The starting design was a nanobody that sat against the loops and strands of a putative peptidoglycan binding domain-containing protein from Lentzea, using all three CDRs and a little framework. Every structure and binding outcome here was computed, not measured.

Target: MTDDWGDEGELSRSTFPNSSATGIWQKVLYADGYLTVNDIDCRFGPGTESATIRWQAARGLGDDGRVGPLTFGRADNQLRATSDPEIFRYDGTNHDEYFLRVNGRYELFPGHVAYYRSISSAC

Starting nanobody: QVQLQESGGGLVQPGGSLRLSCAASGFTFSTSSMRWYRQAPGEEREFVAFISSDAFLINYADSVKGRFTISRDNGKNTLYLQMNSLKPEDTAVYFCVAGLATGTHSWGQGTQVTVSS

The two are predicted to dock like this:
């Protein structure tokens, strides 16, 4: 996952449902109060879908529970740089969430780049 | 010139404790994310712990959670690793690693930790 979230495909129960990119999305849902920390498991199941629908509806997006460019891009626009060049802050409605980005790639866990096509041992 | 100097390694019995230090210079420590890695003989480097510049983001490898604590003192340009309940499996060279503004990482020379009865 690079600096433009959502430009590599769609996340859903049927599309890349077991992926570290799903973990990045679940952190957004957690920051906005739609998931708990224990729900960040890199698996796009019914709970993540339901949370996604609610997240989309609250923002006036199509609430299909699918994380395409519009949905992921809306979350990406809420990222703010910090004084630490590797750290980006998402100002969530429930809490601030921090994302690690190294050499232009988001890491779900240090040393583990987030991918659409694979789940990480960090999940 | 980036310099990372680890210290505090040594020989310790299982169940013992050590505190590692890493003195940093030649870059802006107060805005850099910092890491500890370790490497046992014949093995690849293994992530141990991460701390962001303001300490809001902290991560640990599962194998050390609850036993190791990463911390930093930005006033002293120093990174720490408190290592408790040490096991023989923790035997390794421990490296301090800095995330630089250039997007690259800089590595210290390492300090040996040996856990043996």
């Amino acid at each position: 996952m690079t600096d433009d979230w959502g430009d590599e495909g769609e996340l859903s129960r049927s599309t890349f449902p077991n992926s570290s990119a799903t973990g990045i999305w679940q952190k957004v849902l957690y920051a906005d109060g739609y998931l708990t920390v224990n729900d960040i498991d890199c698996r796009f199941g019914p709970g993540t879908e339901s949370a996604t629908i609610r997240w989309q509806a609250a923002r006036g997006l199509g609430d299909d529970g699918r994380v395409g460019p519009l949905t992921f891009g809306r979350a990406d626009n809420q990222l703010r740089a910090t004084s630490d060049p590797e750290i980006f802050r998402y100002d969530g409605t429930n809490h601030d969430e921090y994302f690690l980005r190294v050499n232009g790639r988001y890491e779900l866990f240090p040393g583990h780049v987030a991918y659409y096509r694979s789940i990480s041992s960090a999940c | 010139q980036v310099q990372l100097q680890e210290s505090g390694g040594g020989l310790v019995q299982p169940g013992g404790s050590l505190r590692l230090s890493c003195a940093a210079s030649g870059f802006t420590f107060s805005t850099s994310s910092m890491r500890w890695y370790r490497q046992a003989p014949g093995e690849e480097r293994e992530f141990v712990a991460f701390i962001s510049s303001d300490a809001f983001l902290i991560n640990y490898a599962d194998s050390v959670k609850g036993r190791f604590t990463i911390s930093r003192d930005n006033g002293k340009n120093t990174l720490y690793l408190q290592m408790n309940s040490l096991k023989p499996e923790d035997t390794a060279v421990y490296f301090c690693v800095a995330g630089l503004a250039t997007g690259t990482h800089s590595w210290g020379q390492g300090t040996q930790v040996t856990v043996s009865s």

Numbering is sequential along each chain, with no antibody scheme applied. On the polar side of the interface, binder Ser33 and Ser53 hydrogen-bonded to target Asp84, while target Glu86 formed a salt bridge with binder Arg35 and a hydrogen bond with binder His105. On the greasier side, binder Phe47, Phe50, Ser52, Phe56 and Asn59 together covered target Ile87, Tyr98, Leu100, Phe109 and Pro110. All substitutions below were made in the nanobody, each on the best version so far, called the working design.

## Trial 1: position 56

Changing phenylalanine 56 to isoleucine moved predicted binding upward from the start. Both side chains lay against target Tyr98, so this CDR2 contact did not require an aromatic ring. The smaller, branched hydrocarbon may have fitted the tyrosine more comfortably. Ile56 joined the working design.

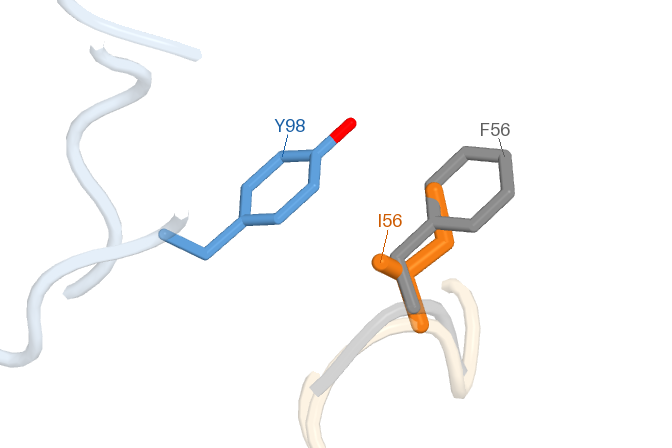
Phenylalanine 56 to isoleucine beside target Tyr98, with the old side chain in gray, the new one in orange and the target in blue. Only one of the repeated predictions is pictured each time, with dashes for its possible hydrogen bonds; the text counts only contacts that most of the models share.

## Trial 2: position 31

With threonine 31 changed to isoleucine, affinity was expected to stay about where it was. Either residue rested against target Ser83, which suggests that the threonine hydroxyl added little at this CDR1 site. The working design kept Thr31.

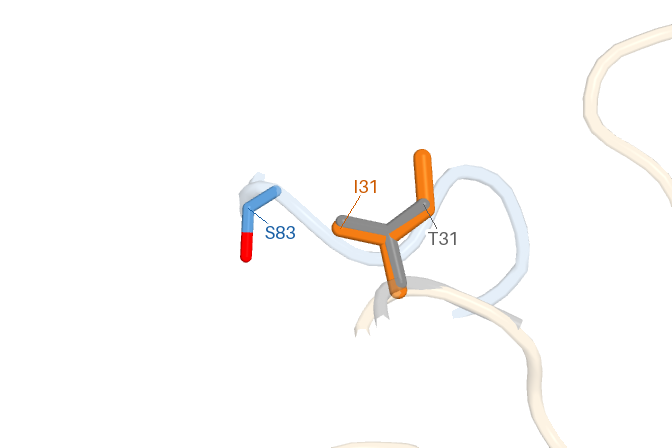
Threonine 31 to isoleucine, next to target Ser83.

## Trial 3: position 99

Glycine 99 to histidine was a large predicted regression from the working design. This CDR3 glycine had only grazed target Glu86, and the variant could not be placed reliably on the target. An imidazole ring may have been too bulky so near the glutamate held by binder Arg35 and His105.

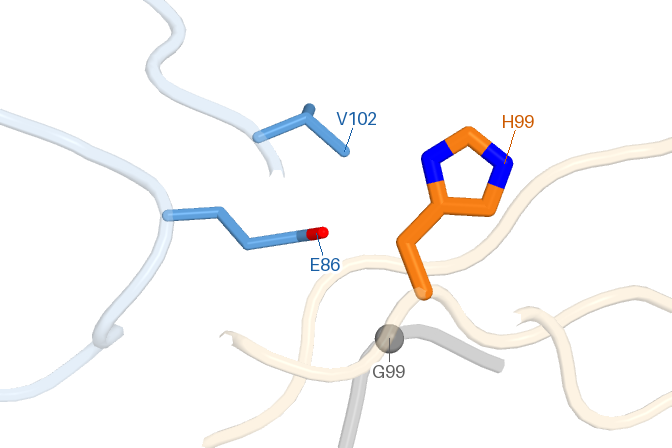
Glycine 99 to histidine, overlaid on the earlier pose, with target Glu86 and Val102.

## Trial 4: position 103

Modelled binding fell sharply after changing glycine 103 to tyrosine. The CDR3 glycine had made only glancing contact with target Asn103, and the variant had no trustworthy binding geometry. So faint a contact does not explain the loss, though the loop may have needed a backbone shape that glycine adopts easily.

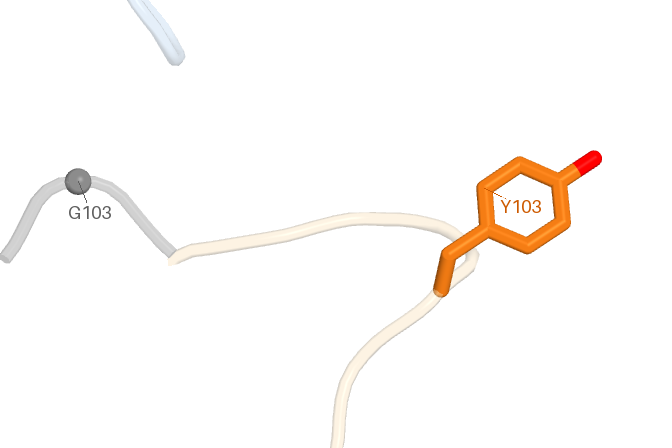
Glycine 103 to tyrosine, overlaid on the earlier pose, with no target residue near enough to draw.

## Trial 5: position 53

On changing serine 53 to glycine, predicted affinity held roughly steady. The side-chain hydrogen bond and packing with target Asp84 disappeared, but the backbone hydrogen bond to it survived. The serine side chain therefore looked dispensable, although without a gain the working design retained it.

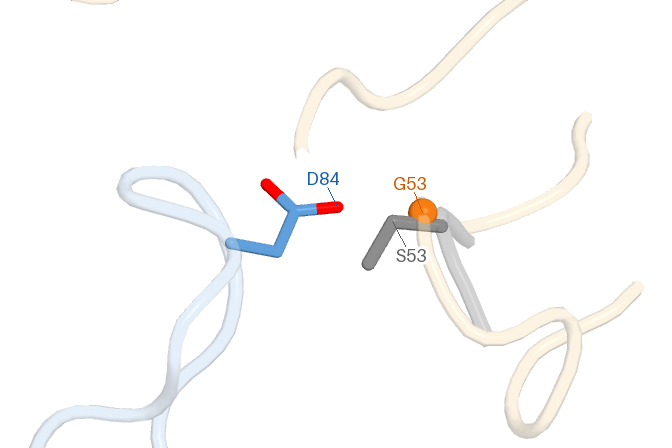
Serine 53 to glycine, beside target Asp84.

## Trial 6: positions 32, 50 and 52

Serine 32 to asparagine, phenylalanine 50 to tyrosine and serine 52 to lysine together made a major step backward in the prediction. Ser32 had skimmed target Asp84, Phe50 had pressed against target Ile87, Leu100 and Pro110, and Ser52 had also met Ile87. No dependable complex emerged afterward. Bringing a hydroxyl and a charge onto a hydrophobic patch could have been costly, but no single substitution could be blamed.

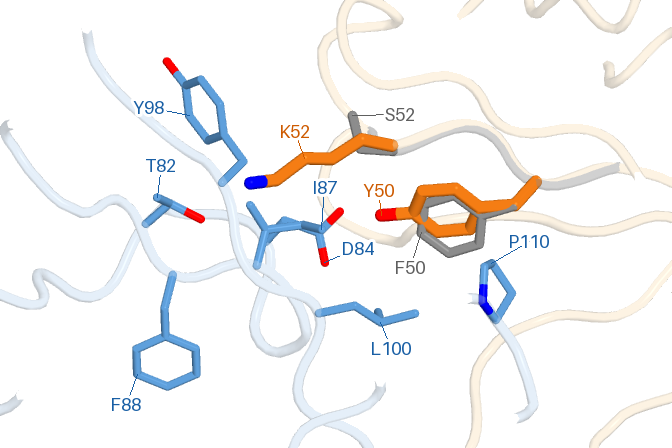
Phenylalanine 50 to tyrosine and serine 52 to lysine, overlaid on the earlier pose, with target residues including Asp84, Ile87, Leu100 and Pro110.

## Trial 7: position 56

Computed binding dropped far below the working design after changing isoleucine 56 to glutamate. The glutamate still lay against target Tyr98, as the isoleucine had, but the nanobody shifted on the target. Since phenylalanine and isoleucine both did better here, the site probably preferred a nonpolar partner to a carboxylate, which is costly to pull out of water.

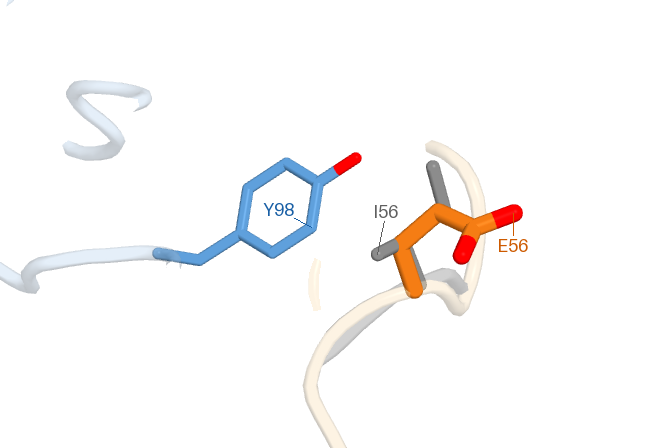
Isoleucine 56 to glutamate, with target Tyr98.

## Trial 8: position 33

With serine 33 changed to tyrosine, affinity was expected to decrease steeply. The serine had engaged target Asp84 through both backbone and side-chain hydrogen bonding, whereas the variant's placement was uncertain. Tyrosine also has a hydroxyl, but carries it beyond a large ring, probably too far out to do the same job.

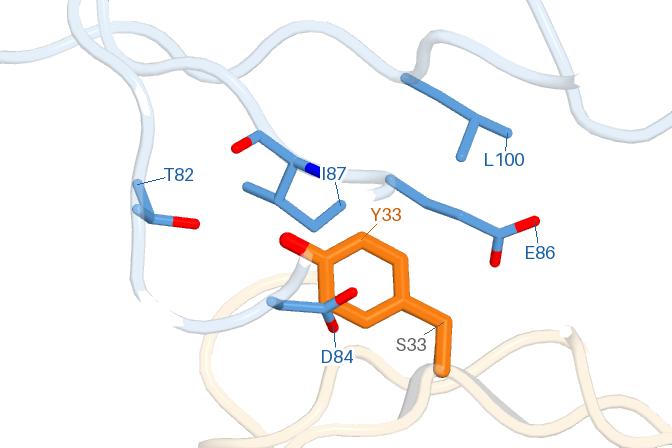
Serine 33 to tyrosine, overlaid on the earlier pose, among target Thr82, Asp84, Glu86, Ile87 and Leu100.

## Trial 9: positions 32, 33 and 52

Serine 32 to arginine, serine 33 to arginine and serine 52 to glycine amounted to a severe predicted setback. Ser32 had sat at the fringe of target Asp84, Ser33 had hydrogen-bonded to it, and Ser52 had leaned on target Ile87. New contacts could not be assigned reliably. Arginines look attractive beside an acidic loop, but their bulk may have outweighed the charge match, and the trial did not separate that from losing Ser52.

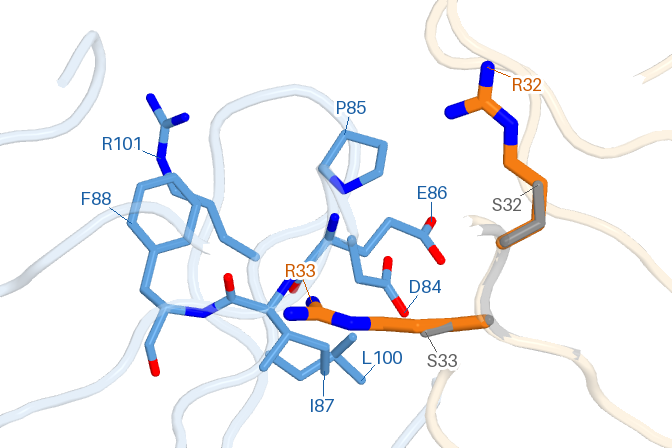
Serine 32 to arginine and serine 33 to arginine, overlaid on the earlier pose, with target residues including Asp84, Pro85, Glu86 and Ile87.

## Trial 10: positions 53, 56 and 103

After changing serine 53 to asparagine, isoleucine 56 to methionine and glycine 103 to leucine, modelled binding went sharply downward. The original residues had respectively bonded to target Asp84, rested on target Tyr98 and brushed target Asn103. The variant found no convincing position. Trial 4 made the loss of Gly103 a reasonable suspect, without clearing the other two.

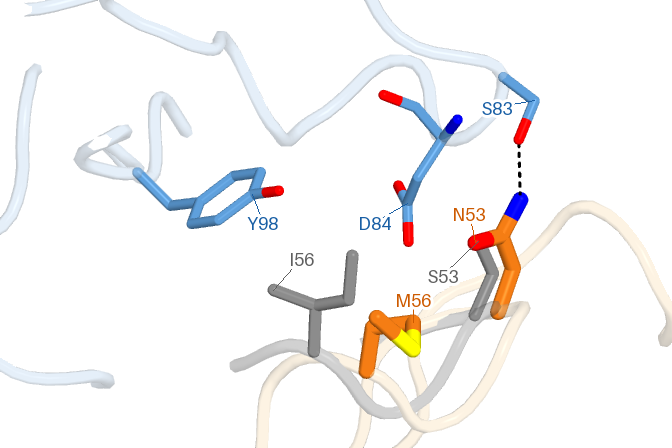
Serine 53 to asparagine and isoleucine 56 to methionine, with target Ser83, Asp84 and Tyr98.

## Trial 11: position 52

On changing serine 52 to threonine, predicted affinity decreased greatly. The serine had been tucked against target Ile87, and with threonine the binding geometry became uncertain. The difference is just a methyl group, suggesting very little spare room. Chemically conservative substitutions can still be disruptive in tight places.

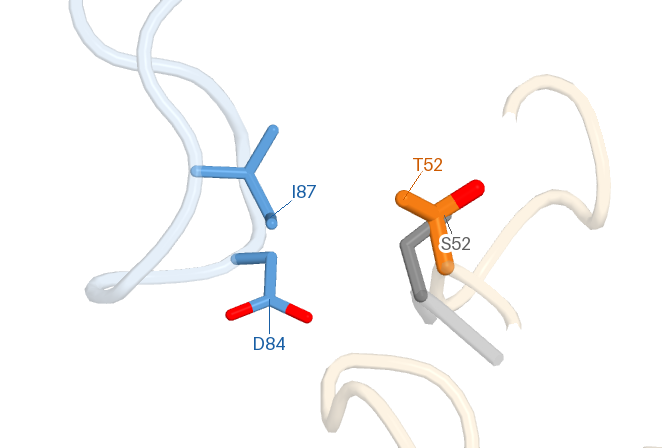
Serine 52 to threonine, near target Asp84 and Ile87.

## Trial 12: position 57

Leucine 57 to valine was a predicted improvement on the working design. Leucine had hardly reached target Ile87, whereas valine nestled against both Ile87 and Tyr98 of the target. Valine is shorter but branches closer to the backbone, which may have put its methyl groups where this hydrophobic surface could use them. Val57 was carried forward with Ile56.

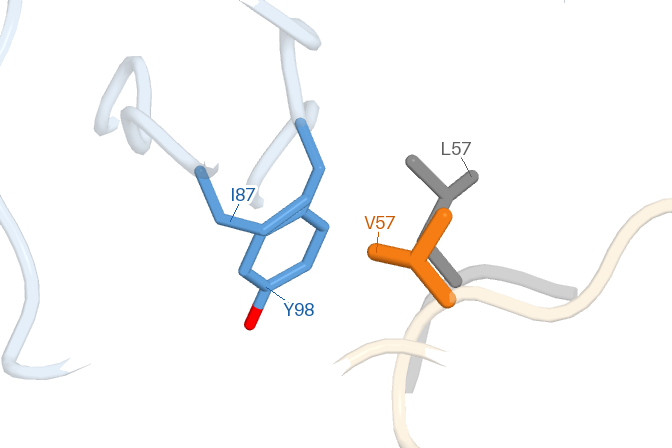
Leucine 57 to valine, with target Ile87 and Tyr98.

## Trial 13: position 32

Computed binding moved a long way down after changing serine 32 to aspartate. The serine had only marginal contact with target Asp84, and the variant gave no reliable arrangement. Repulsion between carboxylates was plausible. The earlier asparagine and arginine variants also fared badly, so a structural need for serine was possible too, though both came with other substitutions.

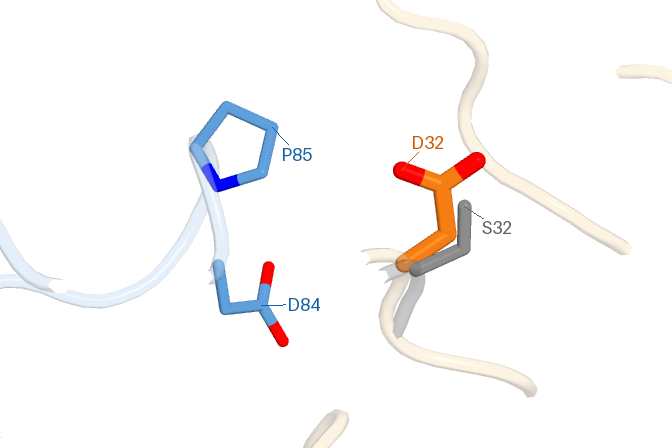
Serine 32 to aspartate, overlaid on the earlier pose, near target Asp84 and Pro85.

## Trial 14: position 103

With glycine 103 changed to alanine, affinity was expected to fall heavily. Glycine had scarcely met target Asn103, yet adding a mere methyl group left the complex poorly defined. That made the size of tyrosine an insufficient explanation for trial 4 and pointed toward backbone geometry.

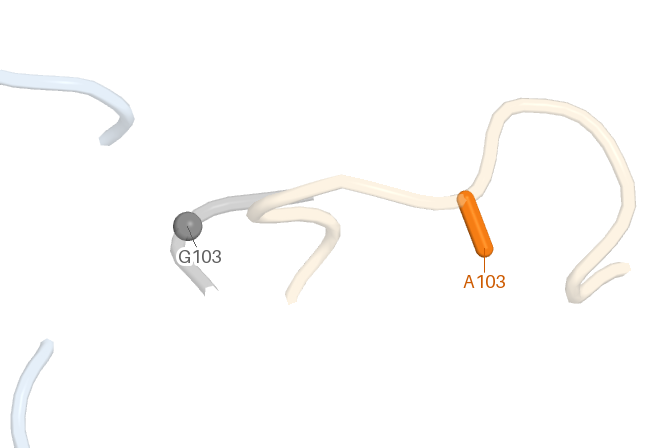
Glycine 103 to alanine, overlaid on the earlier pose, with no target residue within drawing range.

## Trial 15: position 103

Glycine 103 to serine was another large regression in predicted binding. No credible interface emerged to show whether the hydroxyl could build on the faint contact with target Asn103. Small, large, polar and nonpolar replacements had now all appeared in much poorer variants, consistent with CDR3 needing the conformational freedom of glycine.

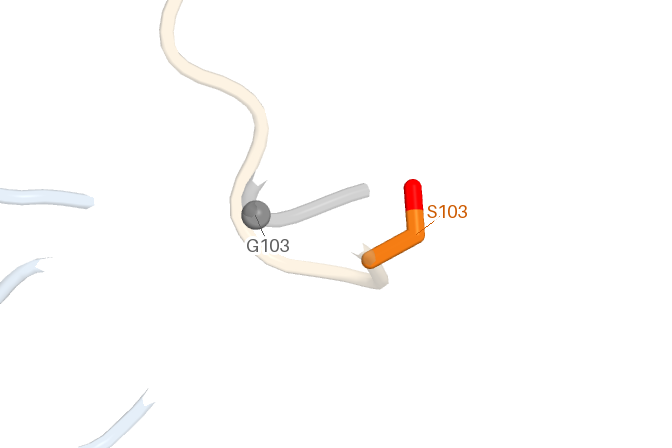
Glycine 103 to serine, with no target residue close enough to show.

## Trial 16: position 50

Modelled binding declined steeply after changing phenylalanine 50 to threonine. The ring had spanned target Ile87, Leu100 and Pro110, and without it the nanobody could not be positioned with any certainty. A short, partly polar side chain probably could not cover that patch. A need for a large nonpolar group would also fit the tyrosine variant in trial 6.

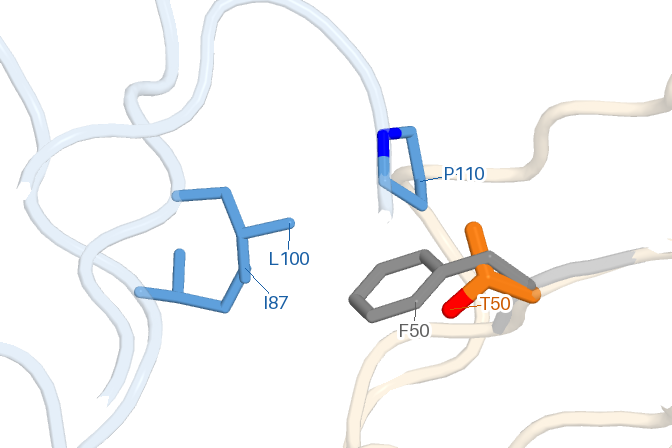
Phenylalanine 50 to threonine, overlaid on the earlier pose, facing target Ile87, Leu100 and Pro110.

## Trial 17: positions 31, 53 and 59

With threonine 31 to isoleucine, serine 53 to asparagine and asparagine 59 to tyrosine combined, predicted affinity increased, and all three were kept. Where Thr31 had rested on target Ser83, Ile31 only brushed target Ser83, Asp84 and Pro85. Asn53 preserved the packing and backbone hydrogen bond with target Asp84, while its side chain bonded to target Ser83 instead. Tyr59 lay against target Phe109 and Pro110, as Asn59 had.

An aromatic ring generally suits phenylalanine and proline neighbors, and Ile31 alone had made little difference in trial 2. Still, neither Tyr59 nor Asn53 was tested alone, so the credit belonged to the combination.

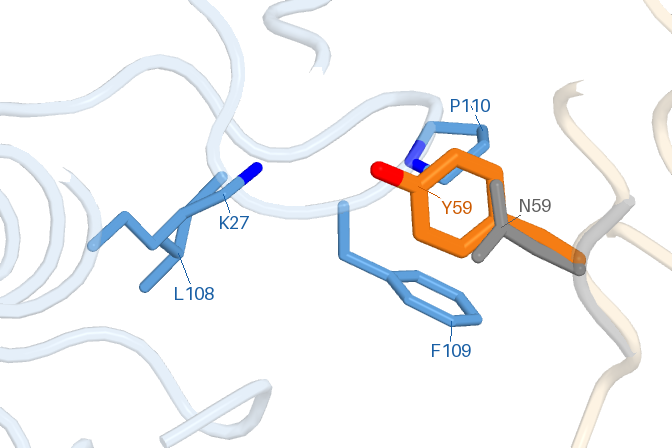
Asparagine 59 to tyrosine, with target Lys27, Leu108, Phe109 and Pro110.

## The final design and what the target favored

The best design came from trial 17 and carried Ile31, Asn53, Ile56, Val57 and Tyr59. It was predicted to bind far better than the start, with a confidently modelled interface.

Final nanobody: QVQLQESGGGLVQPGGSLRLSCAASGFTFSISSMRWYRQAPGEEREFVAFISNDAIVIYYADSVKGRFTISRDNGKNTLYLQMNSLKPEDTAVYFCVAGLATGTHSWGQGTQVTVSS

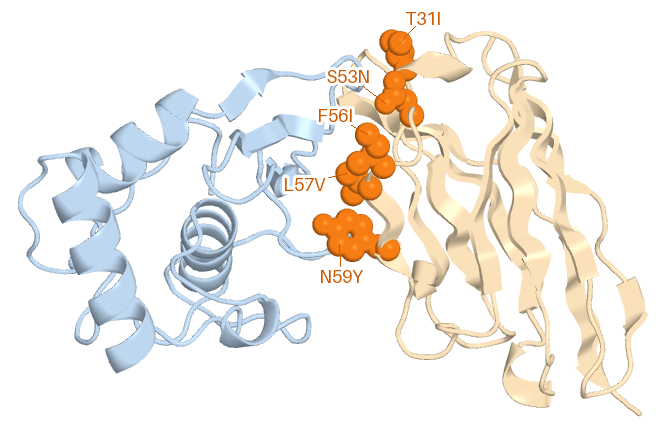
The whole final complex, with the target in pale blue, the binder in pale orange and the side chains that differ from the start as orange spheres.

The predictions favored a binder that met the target's acidic loop with well-placed polar groups: Ser33 and the backbone at position 53 for target Asp84, and Arg35 and His105 for target Glu86, though those last two were never varied. The neighboring hydrophobic surface was best served by Phe50 over target Ile87, Leu100 and Pro110, compact branched Ile56 and Val57 around target Tyr98, and aromatic Phe47 and Tyr59 at target Phe109 and Pro110, with the individual value of those two rings untested.

They also favored leaving binder Ser32, Ser33, Ser52, Gly99 and especially Gly103 alone, while positions 31 and 53 allowed some variety. The things to avoid were extra bulk at those conserved small residues, a negative charge at 32 or 56, and loss of the nonpolar ring at 50.